The target was the bacterial CRISPR-associated endoribonuclease Cas2, with the sequence: MTRRHYLVSYDISDDRRRNAVFKILEGQGDHVQYSVFFCEFNDRELAEVRARLRREINTTEDQVLLVDLGPSAAPLEHGIECLGRPYAPSVRTLVV

The starting design was a 63-residue minibinder: MKNPFTYKEGKESKEEQALRFLREVKPYVSPEIFKKVKAFSMHVAATPPGKGIDIDELREALQ

Backbone model:
Amino acid sequence: MTRRHYLVSYDISDDRRRNAVFKILEGQGDHVQYSVFFCEFNDRELAEVRARLRREINTTEDQVLLVDLGPSAAPLEHGIECLGRPYAPSVRTLVV
Amino acid sequence: MKNPFTYKEGKESKEEQALRFLREVKPYVSPEIFKKVKAFSMHVAATPPGKGIDIDELREALQ
């Protein structure tokens, strides 16, 4: 299954629900700014995270946004999907 | 239990956190991806806690 990057934000006023959502996302991605995680999911992982988030949030008070950024950095054969580090095996490496 | 989101070391404002993240991520994503990351990250930083993000405004910012 193809892995994709997501930005996930939440705005949850209740401390218990907010901490539960944080724990879910902490296991899935990097905490990059206040209430924002940078995550990588395949379709199965996304479905599982969605289900867990839905069980924790209050649908009238809380907001959780998931923004699909597109395919993750691919193995070296995906030239336009090179997220993270560049694909360039012949590129000179800085020597220290 | 610690509240890991409320009190970050260094006392960065939400805008400062967003700008730091954007600098850190920029060399690792395509320009197209970076544009989306920037729009989202800055929009979240500008939204007061408890107000929630206006999805129509966000959709426009991500275009």
């Amino acid at each position: 299954m193809t892995r994709r990057h997501y930005l996930v934000s939440y705005d949850i006023s209740d401390d218990r629900r907010r901490n539960a959502v944080f724990k879910i996302l902490e296991g899935q991605g990097d905490h990059v700014q206040y209430s924002v995680f940078f995550c990588e999911f395949n379709d199965r992982e996304l479905a599982e995270v969605r289900a867990r988030l839905r069980r924790e949030i209050n649908t009238t008070e809380d907001q959780v946004l998931l923004v699909d950024l597109g395919p993750s950095a691919a193995p070296l054969e995906h030239g336009i999907e090179c997220l993270g580090r560049p694909y360039a095996p012949s590129v000179r490496t800085l020597v220290v | 239990m610690k509240n890991p989101f409320t009190y970050k070391e260094g006392k960065e404002s939400k805008e400062e956190q967003a700008l730091r993240f954007l600098r850190e991520v920029k060399p690792y994503v395509s320009p197209e991806i970076f544009k989306k990351v920037k729009a989202f990250s800055m929009h979240v930083a500008a939204t007061p806690p408890g107000k929630g993000i206006d999805i129509d405004e966000l959709r426009e910012a991500l275009q």

The site lay mainly on the target's β-strands, where Leu7, Val32, Val36, Phe38, Leu65, Val67 and Leu69 formed a nonpolar surface, accompanied by the polar Asp11, Gln33 and Gln63. The binder met it with its first two helices and the loop that followed them. All structures and binding effects described here were computed, and none was measured. Each candidate was made from, and compared with, the best design so far, called the working design.

## Candidate 1

F21V + F40V + S41Q was predicted to be harmful. In the starting binder, Phe21 rested on target Leu7, Val32 and Phe38, Phe40 covered target Leu7, Ser9 and Val67, and Ser41 hydrogen-bonded to target Gln33. The candidate could not be placed reliably, but two valines probably covered less of this surface than two rings.

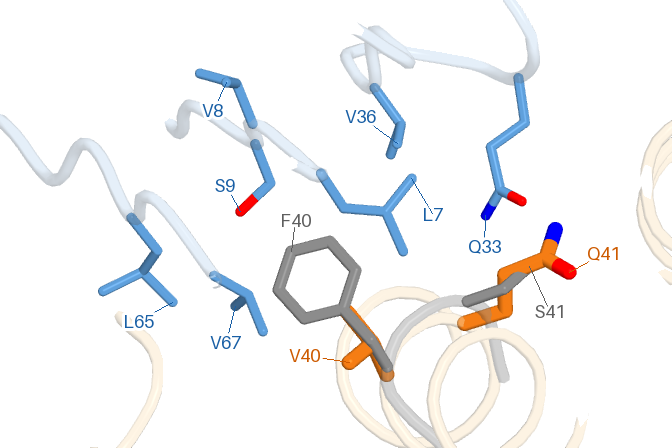
F40V + S41Q overlaid on the earlier pose near target Leu7, Gln33 and Val67, with old side chains gray, new ones orange and target residues blue. Throughout, dashed lines are the polar contacts of just the one model drawn; the text goes by what most predictions agree on, which may be fewer bonds.

## Candidate 2

F40Y + P49D ranked far worse, and its binding geometry was uncertain. Tyrosine added a hydroxyl to a ring in largely nonpolar surroundings, while aspartate replaced a proline that had grazed target Asp11. Either burial of the hydroxyl or repulsion between the acids could have been responsible.

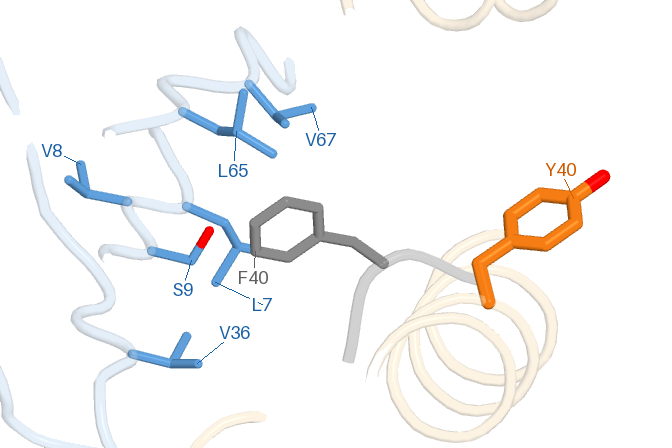
F40Y overlaid on the earlier pose, with target Leu7, Ser9 and Val67.

## Candidate 3

Predicted affinity decreased with F21Q + V37I + F40A. All three original binder residues had touched target Leu7, and Val37 also met target Leu69. No dependable pose emerged, although losing both aromatic rings again offered a plausible cause.

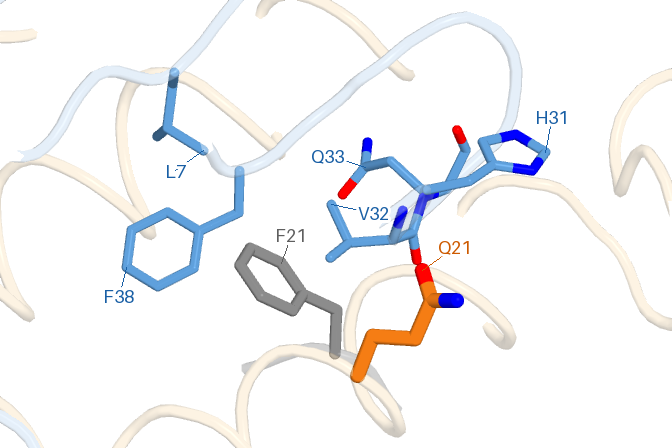
F21Q overlaid on the earlier pose, with target Leu7, Val32 and Phe38.

## Candidate 4

F40Y + S41D was expected to be a much weaker binder. Its placement was unresolved, but aspartate may have suited target Gln33 less well than the small, neutral serine. Both candidates carrying Tyr40 fared very poorly, casting suspicion on the hydroxyl without isolating it.

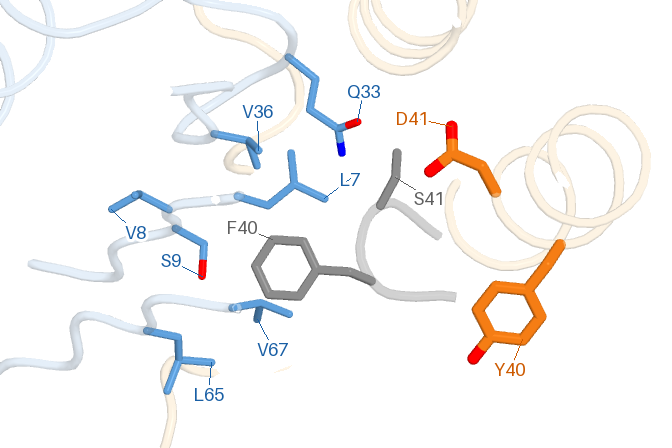
F40Y + S41D overlaid on the earlier pose, with target Leu7, Ser9 and Gln33.

## Candidate 5

By the model, I33T + S41V was less likely to bind. Binder Ile33 had lain against target Leu69, for which threonine offered less nonpolar surface, and valine lacked the hydroxyl that Ser41 could present to target Gln33. Without a reliable pose, both explanations remained inferences.

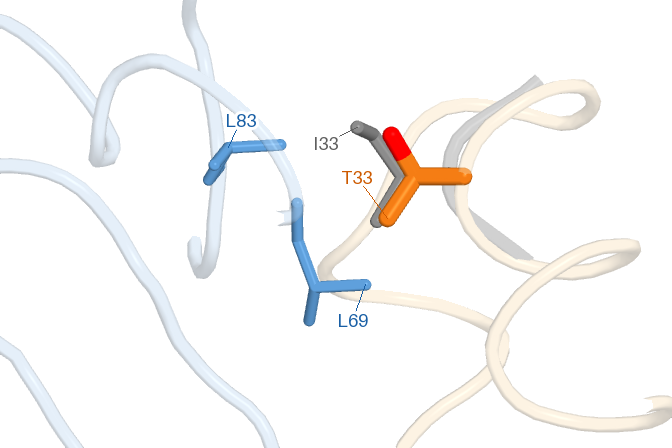
I33T overlaid on the earlier pose, with target Leu69 and Leu83.

## Candidate 6

K14I + V44E + G50K was predicted to be very harmful and gave no trustworthy complex. Binder Lys14 had lacked a steady contact, whereas Val44 touched target Val36 and the Gly50 backbone hydrogen-bonded to target Asp11. Glutamate may have buried a charge, and replacing glycine may have strained the loop.

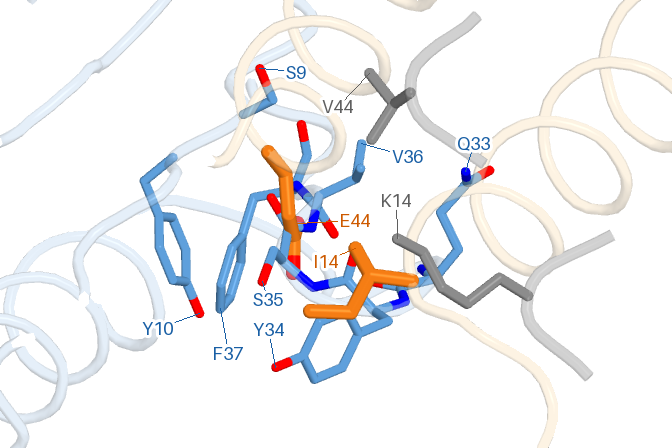
V44E + K14I overlaid on the earlier pose, with target Tyr34 and Val36.

## Candidate 7

With P4E + I33L + V37Y, predicted affinity decreased sharply. Binder Pro4 had no stable partner, but Ile33 and Val37 both leaned on target Leu69. Tyrosine was perhaps too large for the space beside target Leu7 and Leu69, though the pose was too uncertain to show this.

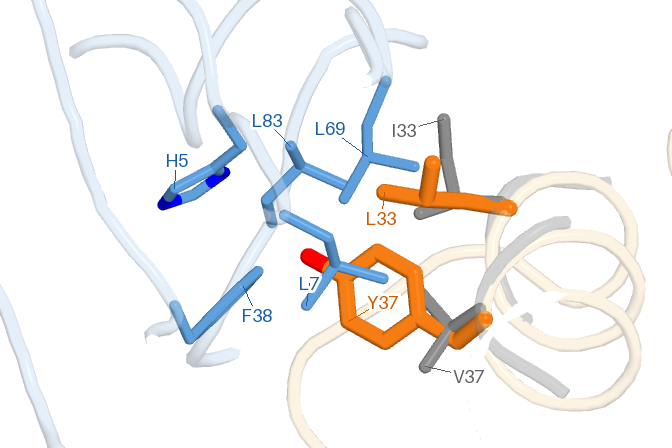
V37Y + I33L overlaid on the earlier pose, with target Leu7, Phe38 and Leu69.

## Candidate 8

K14R + P49I + I55V ranked far better and became the working design. Where binder Pro49 had only grazed target Asp11, Ile49 settled against target Tyr34, which Arg14 also brushed. Binder Val55 made only light contact with target Gln63 and Leu65, whereas Ile55 had packed against the latter. The new nonpolar contact with the tyrosine seemed the likeliest source of the gain, but no substitution was tested alone.

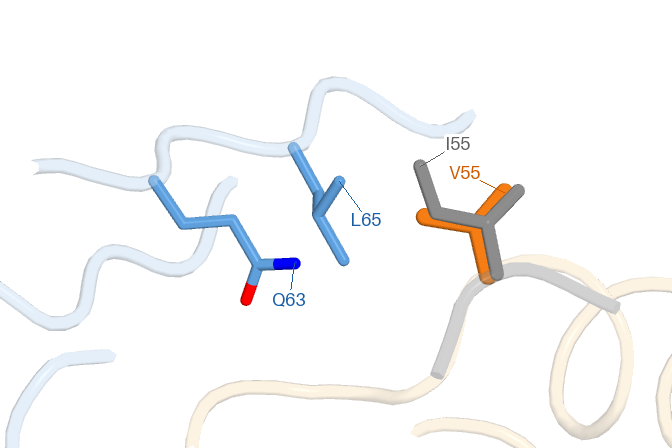
I55V beside target Gln63 and Leu65.

## Candidate 9

F5L + I33V + I49K was predicted to be harmless but offered no gain, so it was not kept. Binder Phe5 had touched target Val32 and Phe38, while Leu5 reached only Phe38, and binder Gln17 no longer packed against target Gln33. However, Val33 still met target Leu69, and Lys49 still lay on target Tyr34, suggesting that lysine's aliphatic stem could stand in for isoleucine.

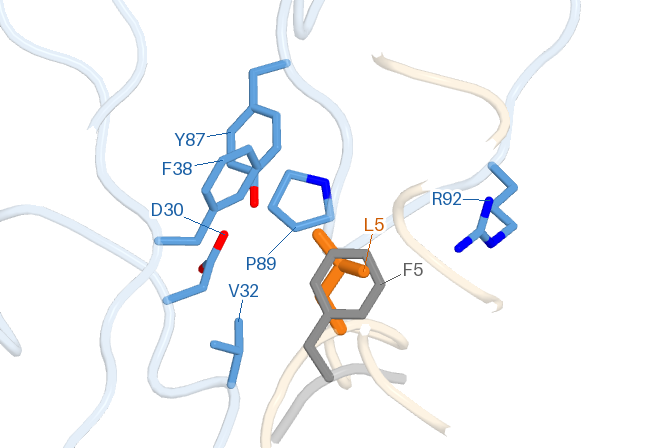
F5L beside target Asp30, Val32 and Phe38.

## Candidate 10

A much weaker binder was expected from Y7L + V25A. Leu7 in the binder kept tyrosine's main-chain hydrogen bond with target His31 and its packing on His31 and Val32, but no longer reached Gln33. Target Phe38 lost contact with both the shortened binder residue 25 and the unchanged Phe21. The smaller side chains apparently left this patch poorly covered.

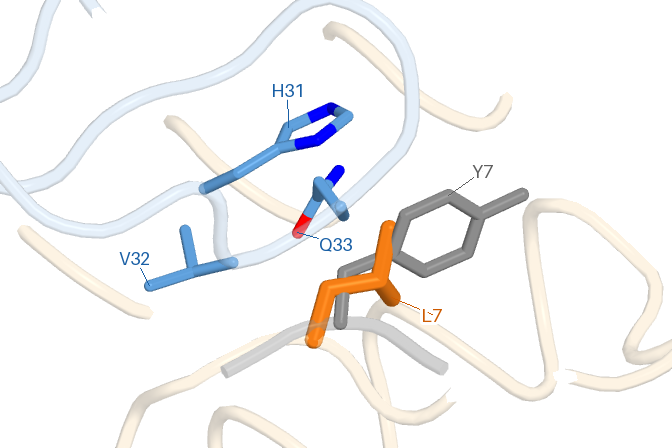
Y7L beside target His31, Val32 and Gln33.

## Candidate 11

A18L + F21I made binding far less likely, by the model, and no convincing pose was found. Binder Ala18 had just reached target Gln33, so leucine may have crowded it. Isoleucine, for its part, probably could not span target Leu7, Val32 and Phe38 as the Phe21 ring had.

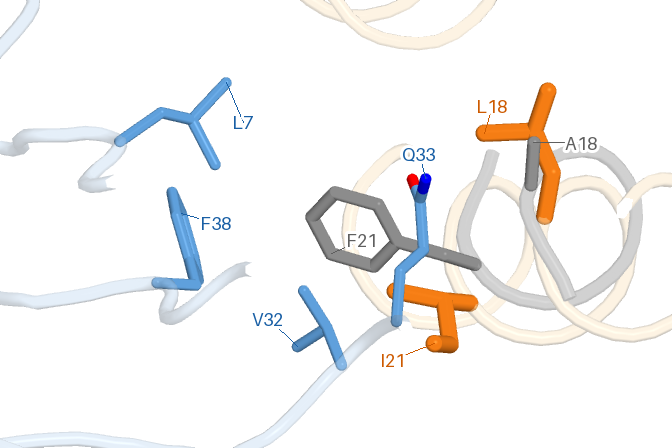
F21I + A18L overlaid on the earlier pose, with target Leu7, Val32, Gln33 and Phe38.

## Candidate 12

N3G + E15K was predicted to be helpful, and both substitutions entered the working design. Glycine gave up the hydrogen bond from binder Asn3 to target Asp30, and position 15 had no lasting target contact before or after. The contacts therefore did not explain the gain.

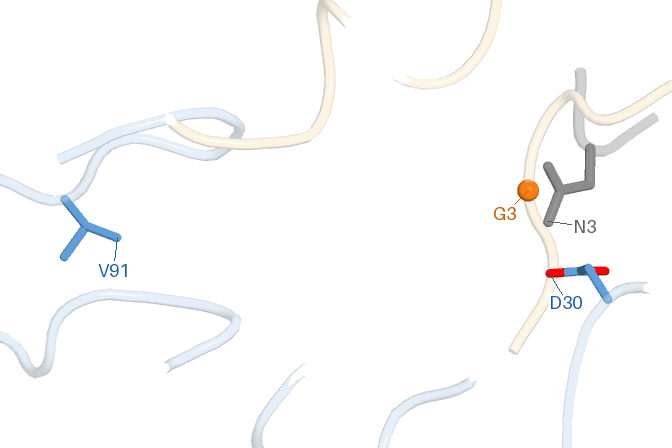
N3G beside target Asp30 and Val91.

## Candidate 13

K36R + V44L ranked worse. Binder Lys36 had rested on target Leu69, whereas arginine hydrogen-bonded to the backbone of target Asp68. Leu44 still touched target Val36, but the backbone hydrogen bond between binder Ser41 and target Gln33 disappeared. The bulkier leucine may have nudged the second helix, or the lost lysine packing may have mattered.

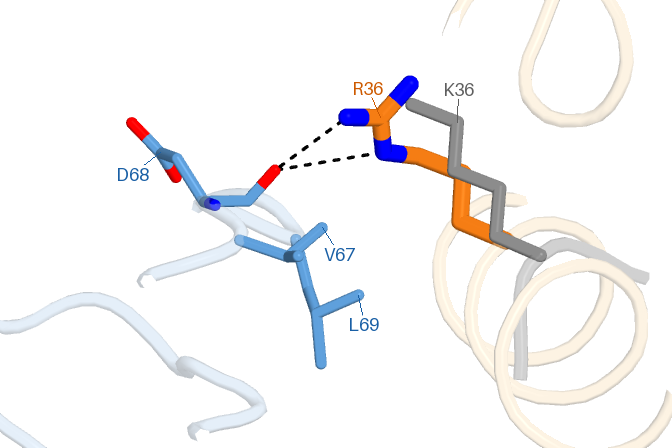
K36R beside target Val67, Asp68 and Leu69.

## Candidate 14

E9P + L19E + T47I left predicted affinity about the same and was not carried forward. Binder positions 19 and 47 had no steady target contact in either form. Pro9 only skimmed target His31, on which Glu9 had packed, and binder Val44 lost its contact with target Val36, suggesting some slack at both places.

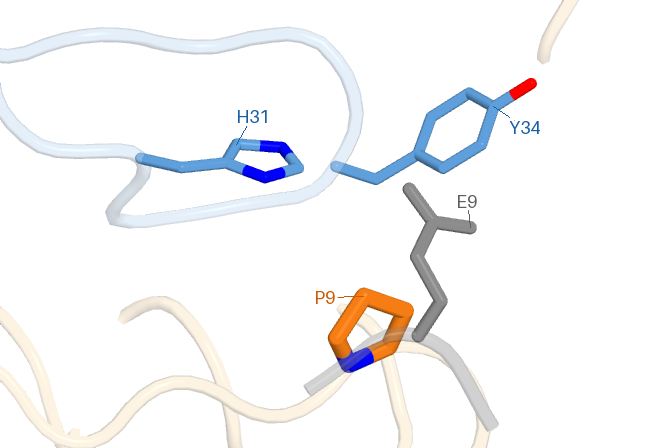
E9P beside target His31 and Tyr34.

## Candidate 15

F21W + Y28I was predicted to be strongly harmful. Trp21 kept target Val32 and Phe38 but exchanged Leu7 and Gln33 for Asp30, and Ile28 lost tyrosine's faint contact with target His5. The binder shifted, separating its Phe5 from target Asp30, Val32 and Phe38. New contacts from binder Pro4, Arg14 and Ala18 to target Phe22, Tyr34 and Gln33, respectively, did not compensate. The indole was plausibly too large for the original seat.

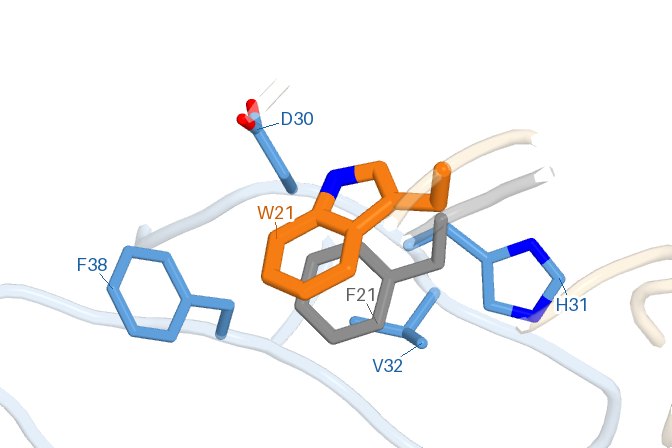
F21W beside target Asp30, Val32 and Phe38, with the old binder overlaid on the new pose.

## Candidate 16

Predicted affinity decreased greatly with Y7D + E9M + I53Y. Tyr53 preserved isoleucine's contacts with target Gln63 and Leu65, added packing on Ser9, Tyr10 and Asp11, and hydrogen-bonded to the Tyr10 backbone. The pose moved, however, and binder positions 7 and 9 let go of the target stretch from His31 to Tyr34. Binder Phe5 and Phe21 also lost contacts, although Phe40 gained target Leu65. Loosening of the N-terminal loop probably outweighed the additions.

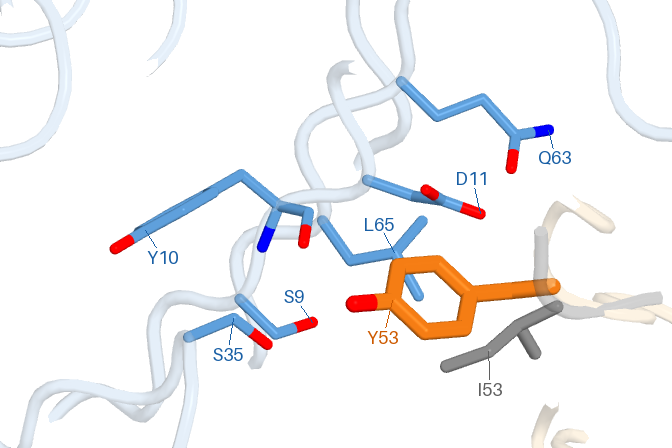
I53Y beside target Ser9, Tyr10, Asp11 and Leu65, with the old binder overlaid on the new pose.

## The final design

The best design was candidate 12, which carried N3G + K14R + E15K + P49I + I55V and ranked far better than the start. Its sequence was: MKGPFTYKEGKESRKEQALRFLREVKPYVSPEIFKKVKAFSMHVAATPIGKGIDVDELREALQ

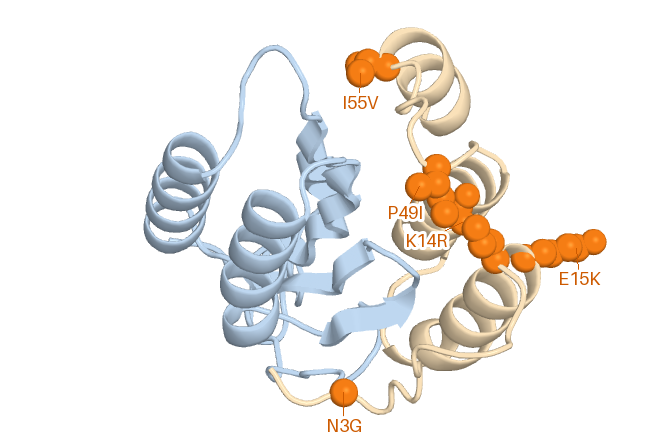
The final complex, with the target pale blue, the binder pale orange and side chains that differ from the start as orange spheres.

The predictions favored a binder that covered the target's nonpolar strands with closely fitted side chains. In the confidently modelled final interface, binder Phe21 and Phe40 shared target Leu7, Val25 met target Phe38, and Ile33, Lys36 and Val37 gathered around target Leu69. A small polar residue, binder Ser41, hydrogen-bonded to target Gln33.

Two binder loops extended this core. Aromatic Phe5 and Tyr7 covered the region around target Val32, while the backbone of residues 50 to 53 bonded to target Asp11 and Gln63. At position 49, the predictions appeared to favor enough aliphatic surface to lie on target Tyr34, as isoleucine and lysine both did.

Because substitutions always came in groups, the cautions remained tentative. The predictions disfavored candidates that replaced either core phenylalanine, even with another aromatic, removed the Tyr7 ring, trimmed Val25, enlarged Val37 or Val44, or gave up Ser41 or Gly50. Added contacts did not pay when the binder shifted and lost those it already had.